# Side-chain changes in a nanobody against an Asp23 family protein

The target was an Asp23 family protein from Actinomycetes, and the sequence used may represent a single domain of it.

Target sequence: MTAPDLPTGTDVPTQSYGGEGTAAPDGTTADVVAAAVLAVPGVTGLHGGAFGEVGTYLPGRRVSGVRLGASTQVHVTVAMGSDVLAVAGQVRDTVSTLLGGPVEVVVEDITPTTPR

The starting design was a nanobody (VHH) of 116 residues: QLQLVESGGGLVQAGGSMRLSCAASGSLPDYIDGWHRQAPGKQRELVAAIADGGTAYDDSVKGRFTISRDNTKNTVYLQMNSLKVEDTAVYYCARLDLSSGGKFYWGQGTQVTVSS

Predicted complex (target, then binder):
């Protein structure tokens, strides 16, 4: 019996945010930031950095691309064809308005979005 | 247009409790609710936020304030316990539209005054 070849090193993710229909509202600041960031037009995802180093660790799970602290750091991917500076500016403004305080936005990658 | 109307503010003794309410007159498919406050001469700052996947609290209110929402009444609440003079501010309800480009809607504010 051969075990299936499983992908290794895949971050288990922030995707639970969209799937929790009936869960208690006991989340974290990182969850709230992630939801706000993913709503910005042109953002295609949160990015954990080249080595997975950017994220917030929680019991049993991780929020990629959000680091909390004296400033909030947000690392994103952006859709190809977007105005990258405008998208990053809107991410910064949204998170800054939401939390107050300094926000740093890093665009890690441009991703193709081919809607057809 | 979505409108937000705060109520429940007023004068309270230090150590006391107060509950703020924010009724929304409109519907959004996906949103984050929040309470912010502004003391005289200071910038507006986050108090608490709530999304489907989580909550966020400013460190100065953690353990004393609780944000909640009742989707059947389209209303968000802030329960404030163990109030301190430092909590004196105008409290604003905010809603971030997650489905239309990240627009914030703000209420008019309600005064909370904590006397010693």

All structures and binding outcomes described here came from computational prediction, and none was measured. Residues are numbered sequentially along each chain, without an antibody numbering scheme.

The starting design sat across two helical stretches of the target, rich in alanine, valine, threonine and leucine. On the first, binder Ile32 in CDR1 lay against target Val32 and Ala36. In CDR2, binder Thr55 shared a backbone hydrogen bond with target Thr29, and binder Ala56 rested on target Thr29 and Val32.

CDR3 spanned both stretches. Binder Leu96 met target Ala36 and Thr94, binder Leu98 covered target Ala39, and the backbone of binder Gly101 hydrogen-bonded to target Gln90. Binder Phe104 lay over target Thr94, Thr97 and Leu98 (both chains had a leucine numbered 98). From the framework, binder Leu46 reached target Leu99, and binder Trp106 reached target Thr97.

Each trial was compared with its parent, the best design up to that point.

Trial 1. A56N, in CDR2, was predicted to be severely damaging. Binder Ala56 had fitted its methyl group against target Thr29 and Val32. With asparagine, the nanobody could not be placed reliably, so there were no new contacts to inspect. A larger, polar amide may have been hard to accommodate so close to the helix. The starting design remained the parent.

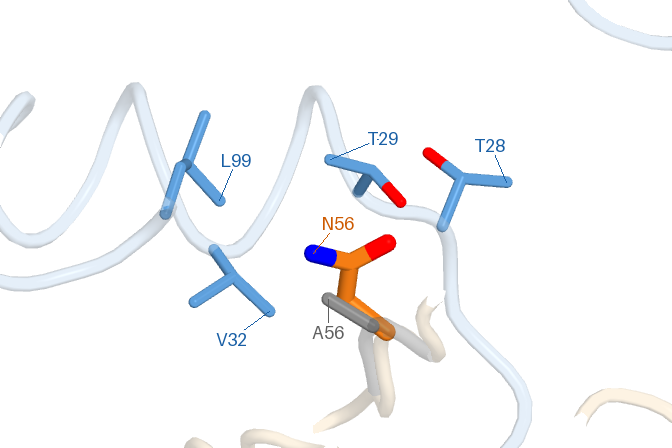
A56N is laid onto the parent's pose, with the old side chain in gray, the new one in orange, and target Thr28, Thr29, Val32 and Leu99 in blue. Each close-up shows one of several predicted models, with close polar atoms joined by dashes; a bond that most other predictions lack is treated as absent in the text.

Trial 2. A56I in CDR2 and L96I in CDR3 together gave a poorer predicted binder. Binder Ile56 kept alanine's partners, target Thr29 and Val32, but binder Ile96 left target Ala36 and Thr94 for target Leu98. The pose shifted, bringing binder Leu98 against target Ala35. Isoleucine branches close to the backbone and may have fitted awkwardly at either site. Neither change was kept.

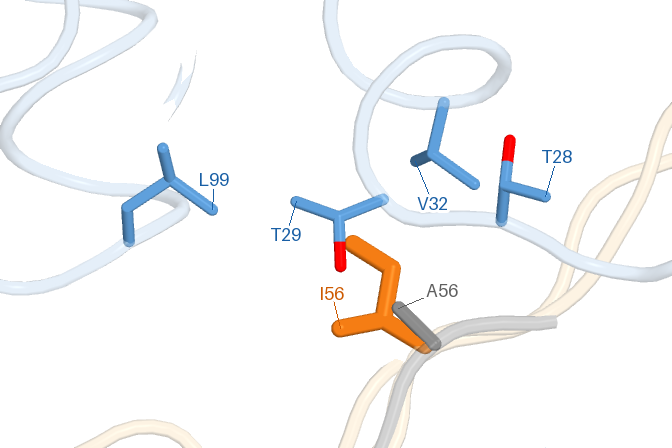
A56I is shown with target Thr28, Thr29, Val32 and Leu99, with the parent laid onto the new pose.

Trial 3. Combining G54P in CDR2 with L98R in CDR3 was predicted to be highly damaging. Binder Gly54 had only grazed target Gly27, Thr28 and Val32, while binder Leu98 had covered target Ala39. No dependable pose emerged for the variant. Proline could have strained its loop, or arginine could have brought a charge onto a nonpolar patch, but the trial did not separate these possibilities. The parent stood.

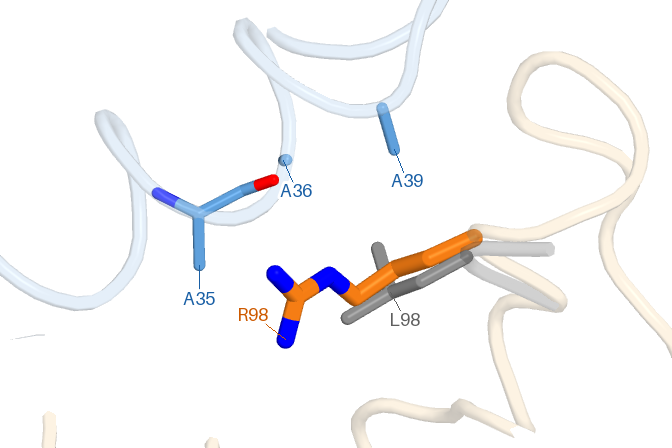
L98R is laid onto the parent's pose beside target Ala35, Ala36 and Ala39.

Trial 4. T55H in CDR2 and G102V in CDR3 together gave a better predicted binder. Binder position 55 exchanged its backbone hydrogen bond with target Thr29 for packing against target Thr28. Binder Gly102 had scarcely reached target Thr94, whereas valine met target Ala39, Val40 and Thr94, plausibly filling space between the helical stretches. In the shifted pose, target Asp26 formed a salt bridge with binder Lys62 but also lay near the like charge of binder Asp59. Binder Ala56 drew back from target Val32, and binder Leu96 from target Ala36 and Thr94. Neither change could be credited alone, and both were carried forward.

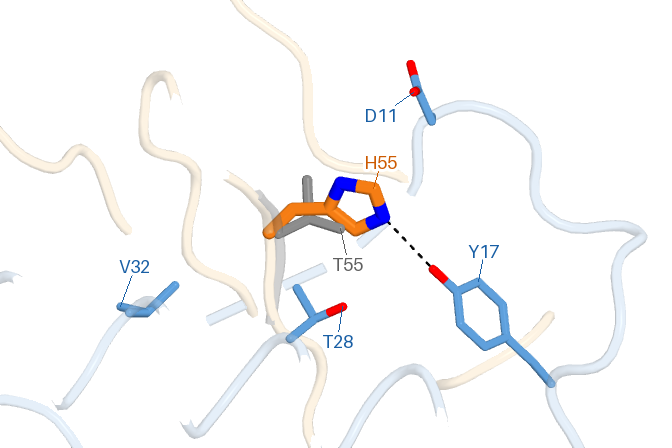
T55H is shown with target Asp11, Tyr17, Thr28 and Val32, with the parent laid onto the new pose.

Trial 5. F104W, in CDR3, was predicted to be tolerated, with no clear gain or loss. Tryptophan still covered target Thr97 and Leu98 but gave up phenylalanine's contact with target Thr94. The pose moved, taking binder Asp59 and Lys62 away from target Asp26. A larger, mostly nonpolar ring could apparently do much the same job on this helix. The parent kept Phe104.

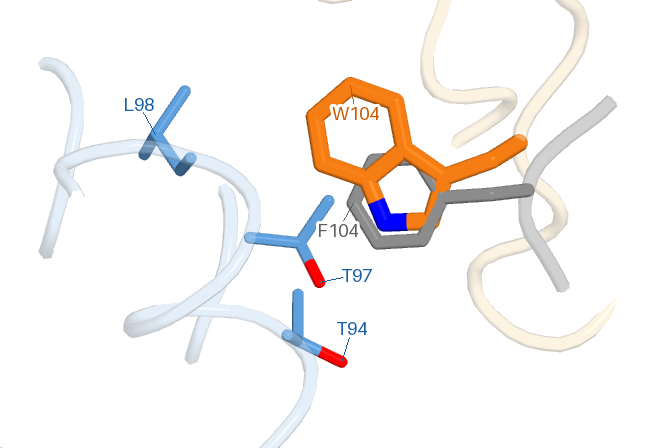
F104W is shown beside target Thr94, Thr97 and Leu98.

Trial 6. With A49N and A56S, both in CDR2, the design was neither a better nor a poorer predicted binder. Binder Ala49 had lightly touched target Val32, while asparagine lay against target Leu98 and hydrogen-bonded to its backbone. Binder Ser56 stayed on target Thr29, perhaps because serine is nearly as small as alanine. A shift in pose separated binder His55 from target Thr28, which may have offset the new bond. The pair was not adopted.

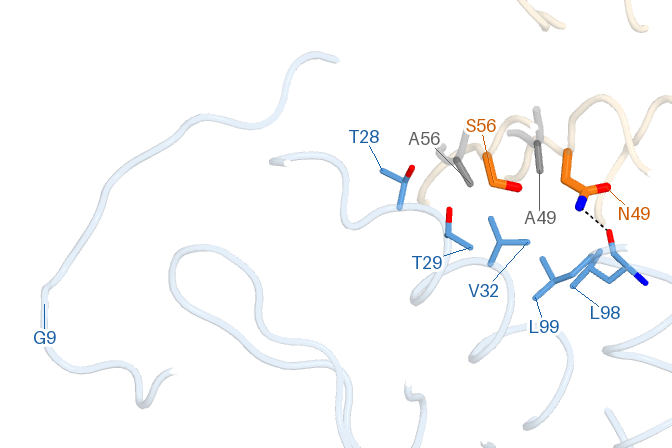
A56S and A49N are shown with target Gly9, Thr28, Thr29, Val32, Leu98 and Leu99.

Trial 7. Y57T in CDR2, paired with F104Y in CDR3, produced a much poorer predicted binder. Binder position 57 only brushed target Thr29, before and after. Binder Tyr104 kept the packing against target Thr97 and Leu98, lost that against Thr94, and hydrogen-bonded to the target backbone at Thr94 and Leu98. As the pose shifted, binder His55 left target Thr28 and the salt bridge to target Asp26 broke. Accommodating the hydroxyl may have displaced the nanobody, or binder Tyr57 may have supported CDR2. Both changes were dropped.

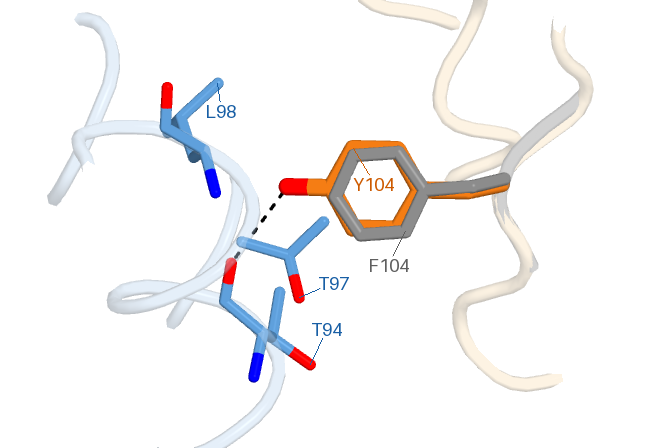
F104Y is shown with target Thr94, Thr97 and Leu98, with the parent laid onto the new pose.

Trial 8. The CDR3 changes L98V and G101Y were predicted to be strongly damaging together. Binder Val98 still reached target Ala39. Binder Tyr101, however, lacked glycine's backbone hydrogen bond to target Gln90 and merely skimmed target Ala39 and Pro41. The altered pose also took binder His55 off target Thr28, and binder Asp59 and Lys62 away from target Asp26. A bulky ring may have reshaped the loop, although the shorter valine could have contributed. The parent was retained.

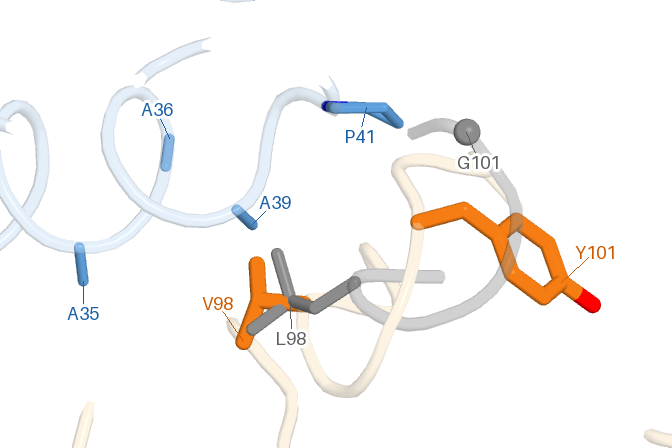
L98V and G101Y are shown with target Ala35, Ala36, Ala39 and Pro41.

Trial 9. L98F with V102K, also in CDR3, made a far poorer predicted binder. In the parent, binder Leu98 and Val102 converged on target Ala39, with the valine also meeting target Val40 and Thr94. The variant had no trustworthy pose. Lysine's charge would probably be costly to bury in this patch, and phenylalanine might crowd it, so either could have been responsible. Neither was kept.

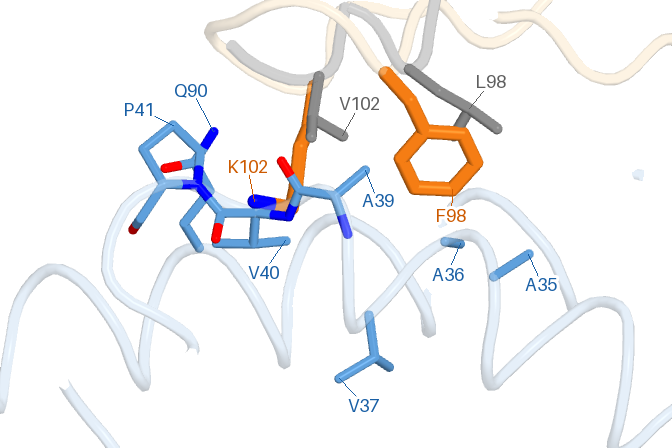
V102K and L98F are laid onto the parent's pose near target Ala35, Ala36, Val37, Ala39, Val40, Pro41 and Gln90.

Trial 10. A56W in CDR2 together with F104Y in CDR3 was predicted to be severely damaging. Binder Ala56 had rested on target Thr29, and binder Phe104 on target Thr94, Thr97 and Leu98, but the variant's placement was too uncertain to assign contacts. Tryptophan may have been too large for position 56. Since F104Y was also present in trial 7, it remained a suspect as well. The parent was unchanged.

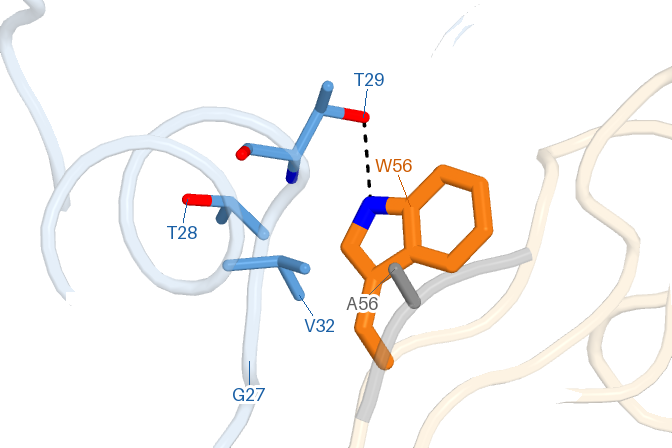
A56W is shown with target Gly27, Thr28, Thr29 and Val32.

Trial 11. G101L, alone in CDR3, yielded a poorer predicted binder. The backbone hydrogen bond to target Gln90 survived, and the shifted pose even returned binder Ala56 to target Val32 and binder Leu96 to target Thr94. The contacts therefore did not explain the result. Glycine may have allowed a loop shape less accessible to leucine or tyrosine, and it stayed in the parent.

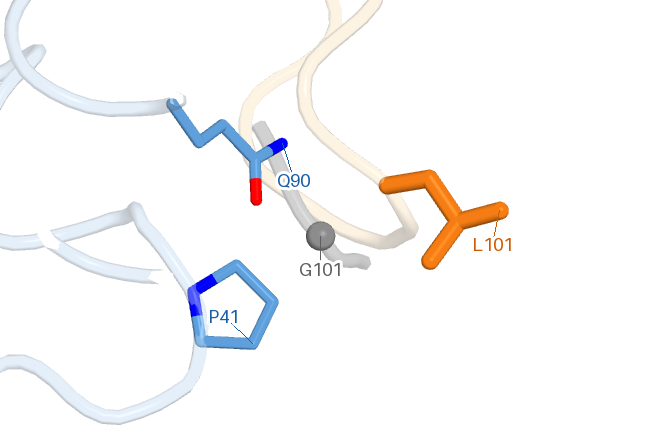
G101L is shown beside target Pro41 and Gln90.

Trial 12. The CDR3 change L98G was predicted to be damaging. Without its side chain, binder position 98 hardly reached target Ala39. The nanobody shifted, so that binder Ile32 traded target Val32 for Ala35, binder Leu96 regained target Ala36, and binder Asp59 moved away from target Asp26. These adjustments apparently did not make up for the lost nonpolar cover, and the binder kept Leu98.

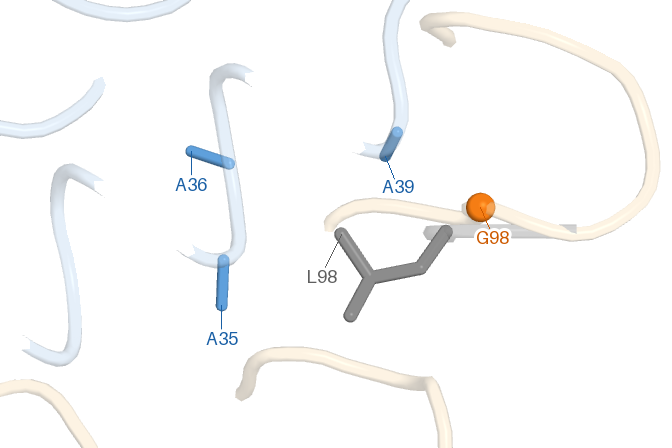
L98G is shown with target Ala35, Ala36 and Ala39.

Trial 13. The CDR2 change G54A was predicted to be advantageous. Binder Gly54 had made only glancing contact with target Thr28 and Val32, whereas alanine settled against target Gly27. In the new pose, binder His55 eased off target Thr28, and target Asp26 lost both its salt bridge with binder Lys62 and its unfavorable closeness to binder Asp59. The methyl group may have improved the local fit or steadied the loop. Ala54 was carried forward.

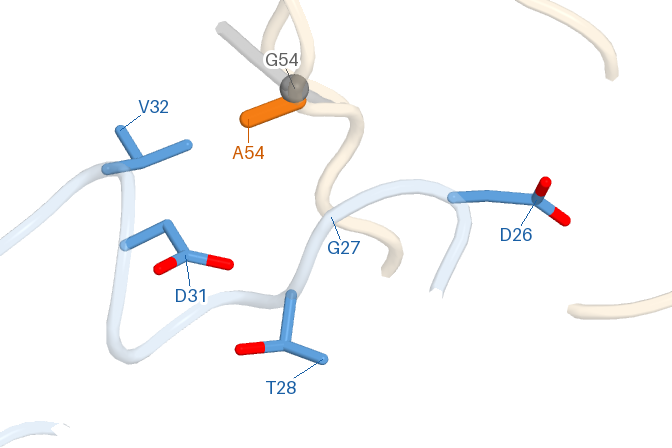
G54A is shown with target Asp26, Gly27, Thr28, Asp31 and Val32.

Trial 14. A51Y, also in CDR2, gave a better predicted binder. Binder Ala51 had no consistent partner, but tyrosine reached target Ala35, whose small side chain probably left room for a ring to lie against the helix. Elsewhere, binder Leu46 gained a backbone-to-backbone hydrogen bond with target Leu99, and binder Ala49 closed onto target Val32. This variant became the parent.

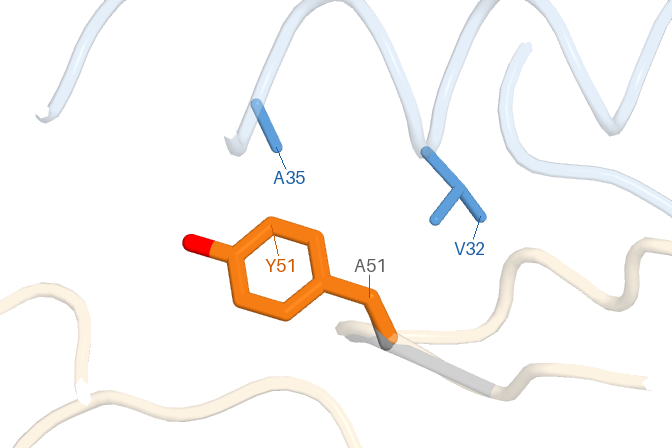
A51Y is shown with target Val32 and Ala35, with the parent laid onto the new pose.

Trial 15. In CDR1, I32F was predicted to be highly damaging. Phenylalanine kept isoleucine's contacts with target Val32 and Ala36 and added target Leu98. Binder Ala56 also gained target Thr28, and binder Leu96 gained target Ala36, but the backbone bond between binder Leu46 and target Leu99 disappeared. The added contacts did not account for so large a decline, though the ring may have been too bulky for this central site. The binder kept Ile32.

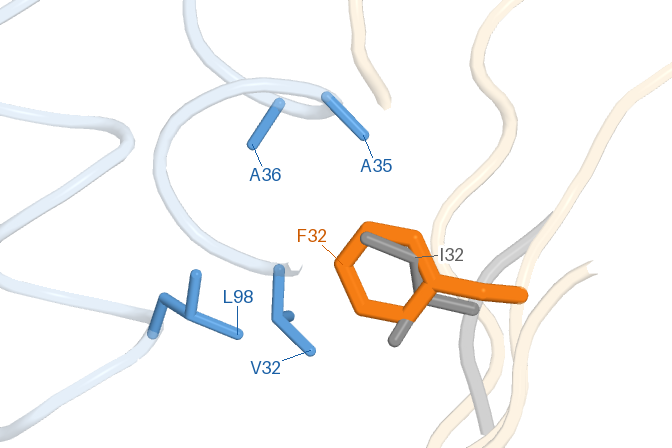
I32F is shown with target Val32, Ala35, Ala36 and Leu98.

Trial 16. L96W, in CDR3, resulted in a much poorer predicted binder. In this parent, binder Leu96 only grazed target Ala36 and Thr94. Tryptophan instead pressed against target Leu98, which lost its contact with binder His36 in the framework. Binder Leu46 also lost its backbone bond to target Leu99, and binder Ala49 left target Val32. The large indole seemed to gain its contact at its neighbors' expense, and it was not kept.

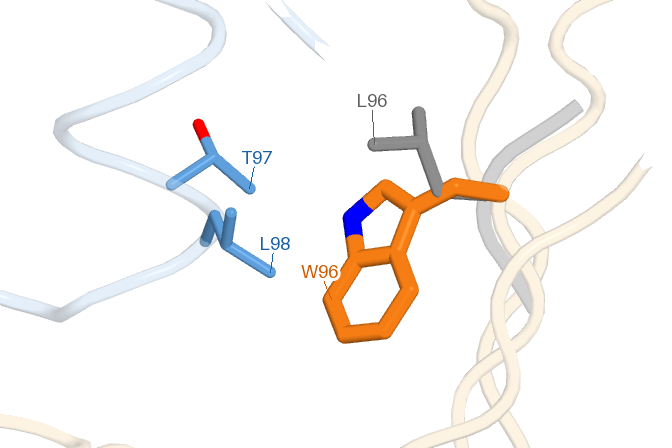
L96W is shown with target Thr97 and Leu98, with the parent laid onto the new pose.

Trial 17. A54S, in CDR2, was predicted to be tolerated, leaving the design about level with its parent. Binder Ala54 by now only brushed target Thr28 and Asp31, and serine made similarly faint contact with target Gly27 and Asp31. A shift in pose brought binder Ala56 against target Thr28. Either small side chain appeared to suit this edge of the interface, and alanine was retained.

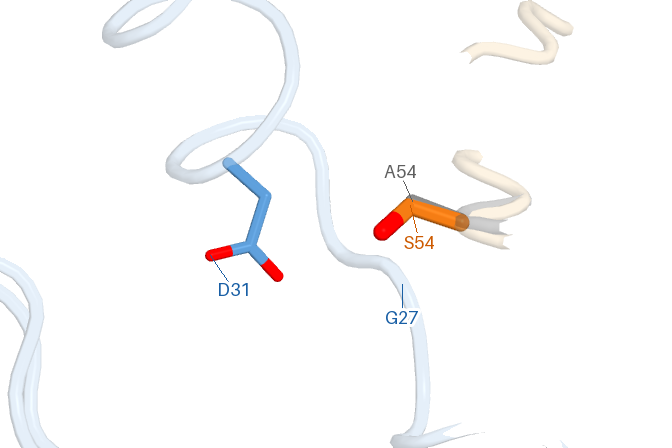
A54S is shown with target Gly27 and Asp31, with the parent laid onto the new pose.

Trial 18. H55M in CDR2 plus F104S in CDR3 gave a far poorer predicted binder. Binder His55 had been in light contact with target Thr28, and methionine formed a backbone hydrogen bond to it. Binder Ser104 scarcely reached target Thr97, where phenylalanine had covered target Thr94, Thr97 and Leu98. The pose moved, and the backbone bond from binder Leu46 to target Leu99 was lost. Removal of the ring was the likelier cause, although it was not tested alone. Neither change was adopted.

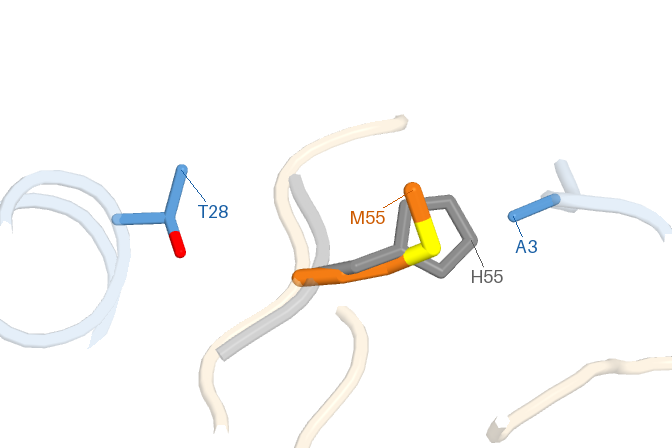
H55M is shown with target Ala3 and Thr28, with the parent laid onto the new pose.

The best design overall came from trial 14 and carried A51Y, G54A, T55H and G102V. It was a far better predicted binder than the starting design, and its interface was modelled with confidence.

Final sequence: QLQLVESGGGLVQAGGSMRLSCAASGSLPDYIDGWHRQAPGKQRELVAAIYDGAHAYDDSVKGRFTISRDNTKNTVYLQMNSLKVEDTAVYYCARLDLSSGVKFYWGQGTQVTVSS

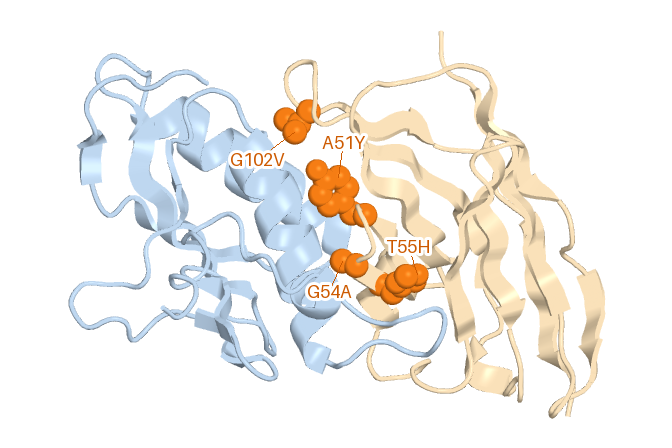
The whole final complex is shown with the target in pale blue, the binder in pale orange, and the side chains that differ from the start as orange spheres.

Taken together, the predictions favored a mostly nonpolar binder surface fitted closely across both helical stretches. On the first, binder Ile32, Ala49 and Ala56 gathered around target Val32, binder Tyr51 covered target Ala35, and binder Leu98 covered target Ala39. Binder Val102, whose benefit was seen only alongside His55, linked target Ala39 and Val40 to Gln90. On the second stretch, binder Phe104 lay over target Thr94, Thr97 and Leu98, with binder His36 also meeting that leucine. Backbone hydrogen bonds joined binder Gly101 to target Gln90 and binder Leu46 to target Leu99.

Among binder side chains, the predictions favored tyrosine at 51, phenylalanine or tryptophan at 104, and medium-sized aliphatic residues at 32, 96, 98 and 102. They preferred glycine at 101 and alanine or serine at 54 and 56, with Ser56 tested only in a pair. They disfavored phenylalanine at 32, tryptophan at 96, asparagine at 56, glycine at 98 and leucine at 101. Paired changes argued less firmly against proline at 54, bulk at 56, positive charge at 98 or 102, and tyrosine or serine at 104. Extra contact alone did not make a better predicted binder: a ring was favored where it reached an uncovered part of the helix, and disfavored where it disturbed the fit at the center of the interface.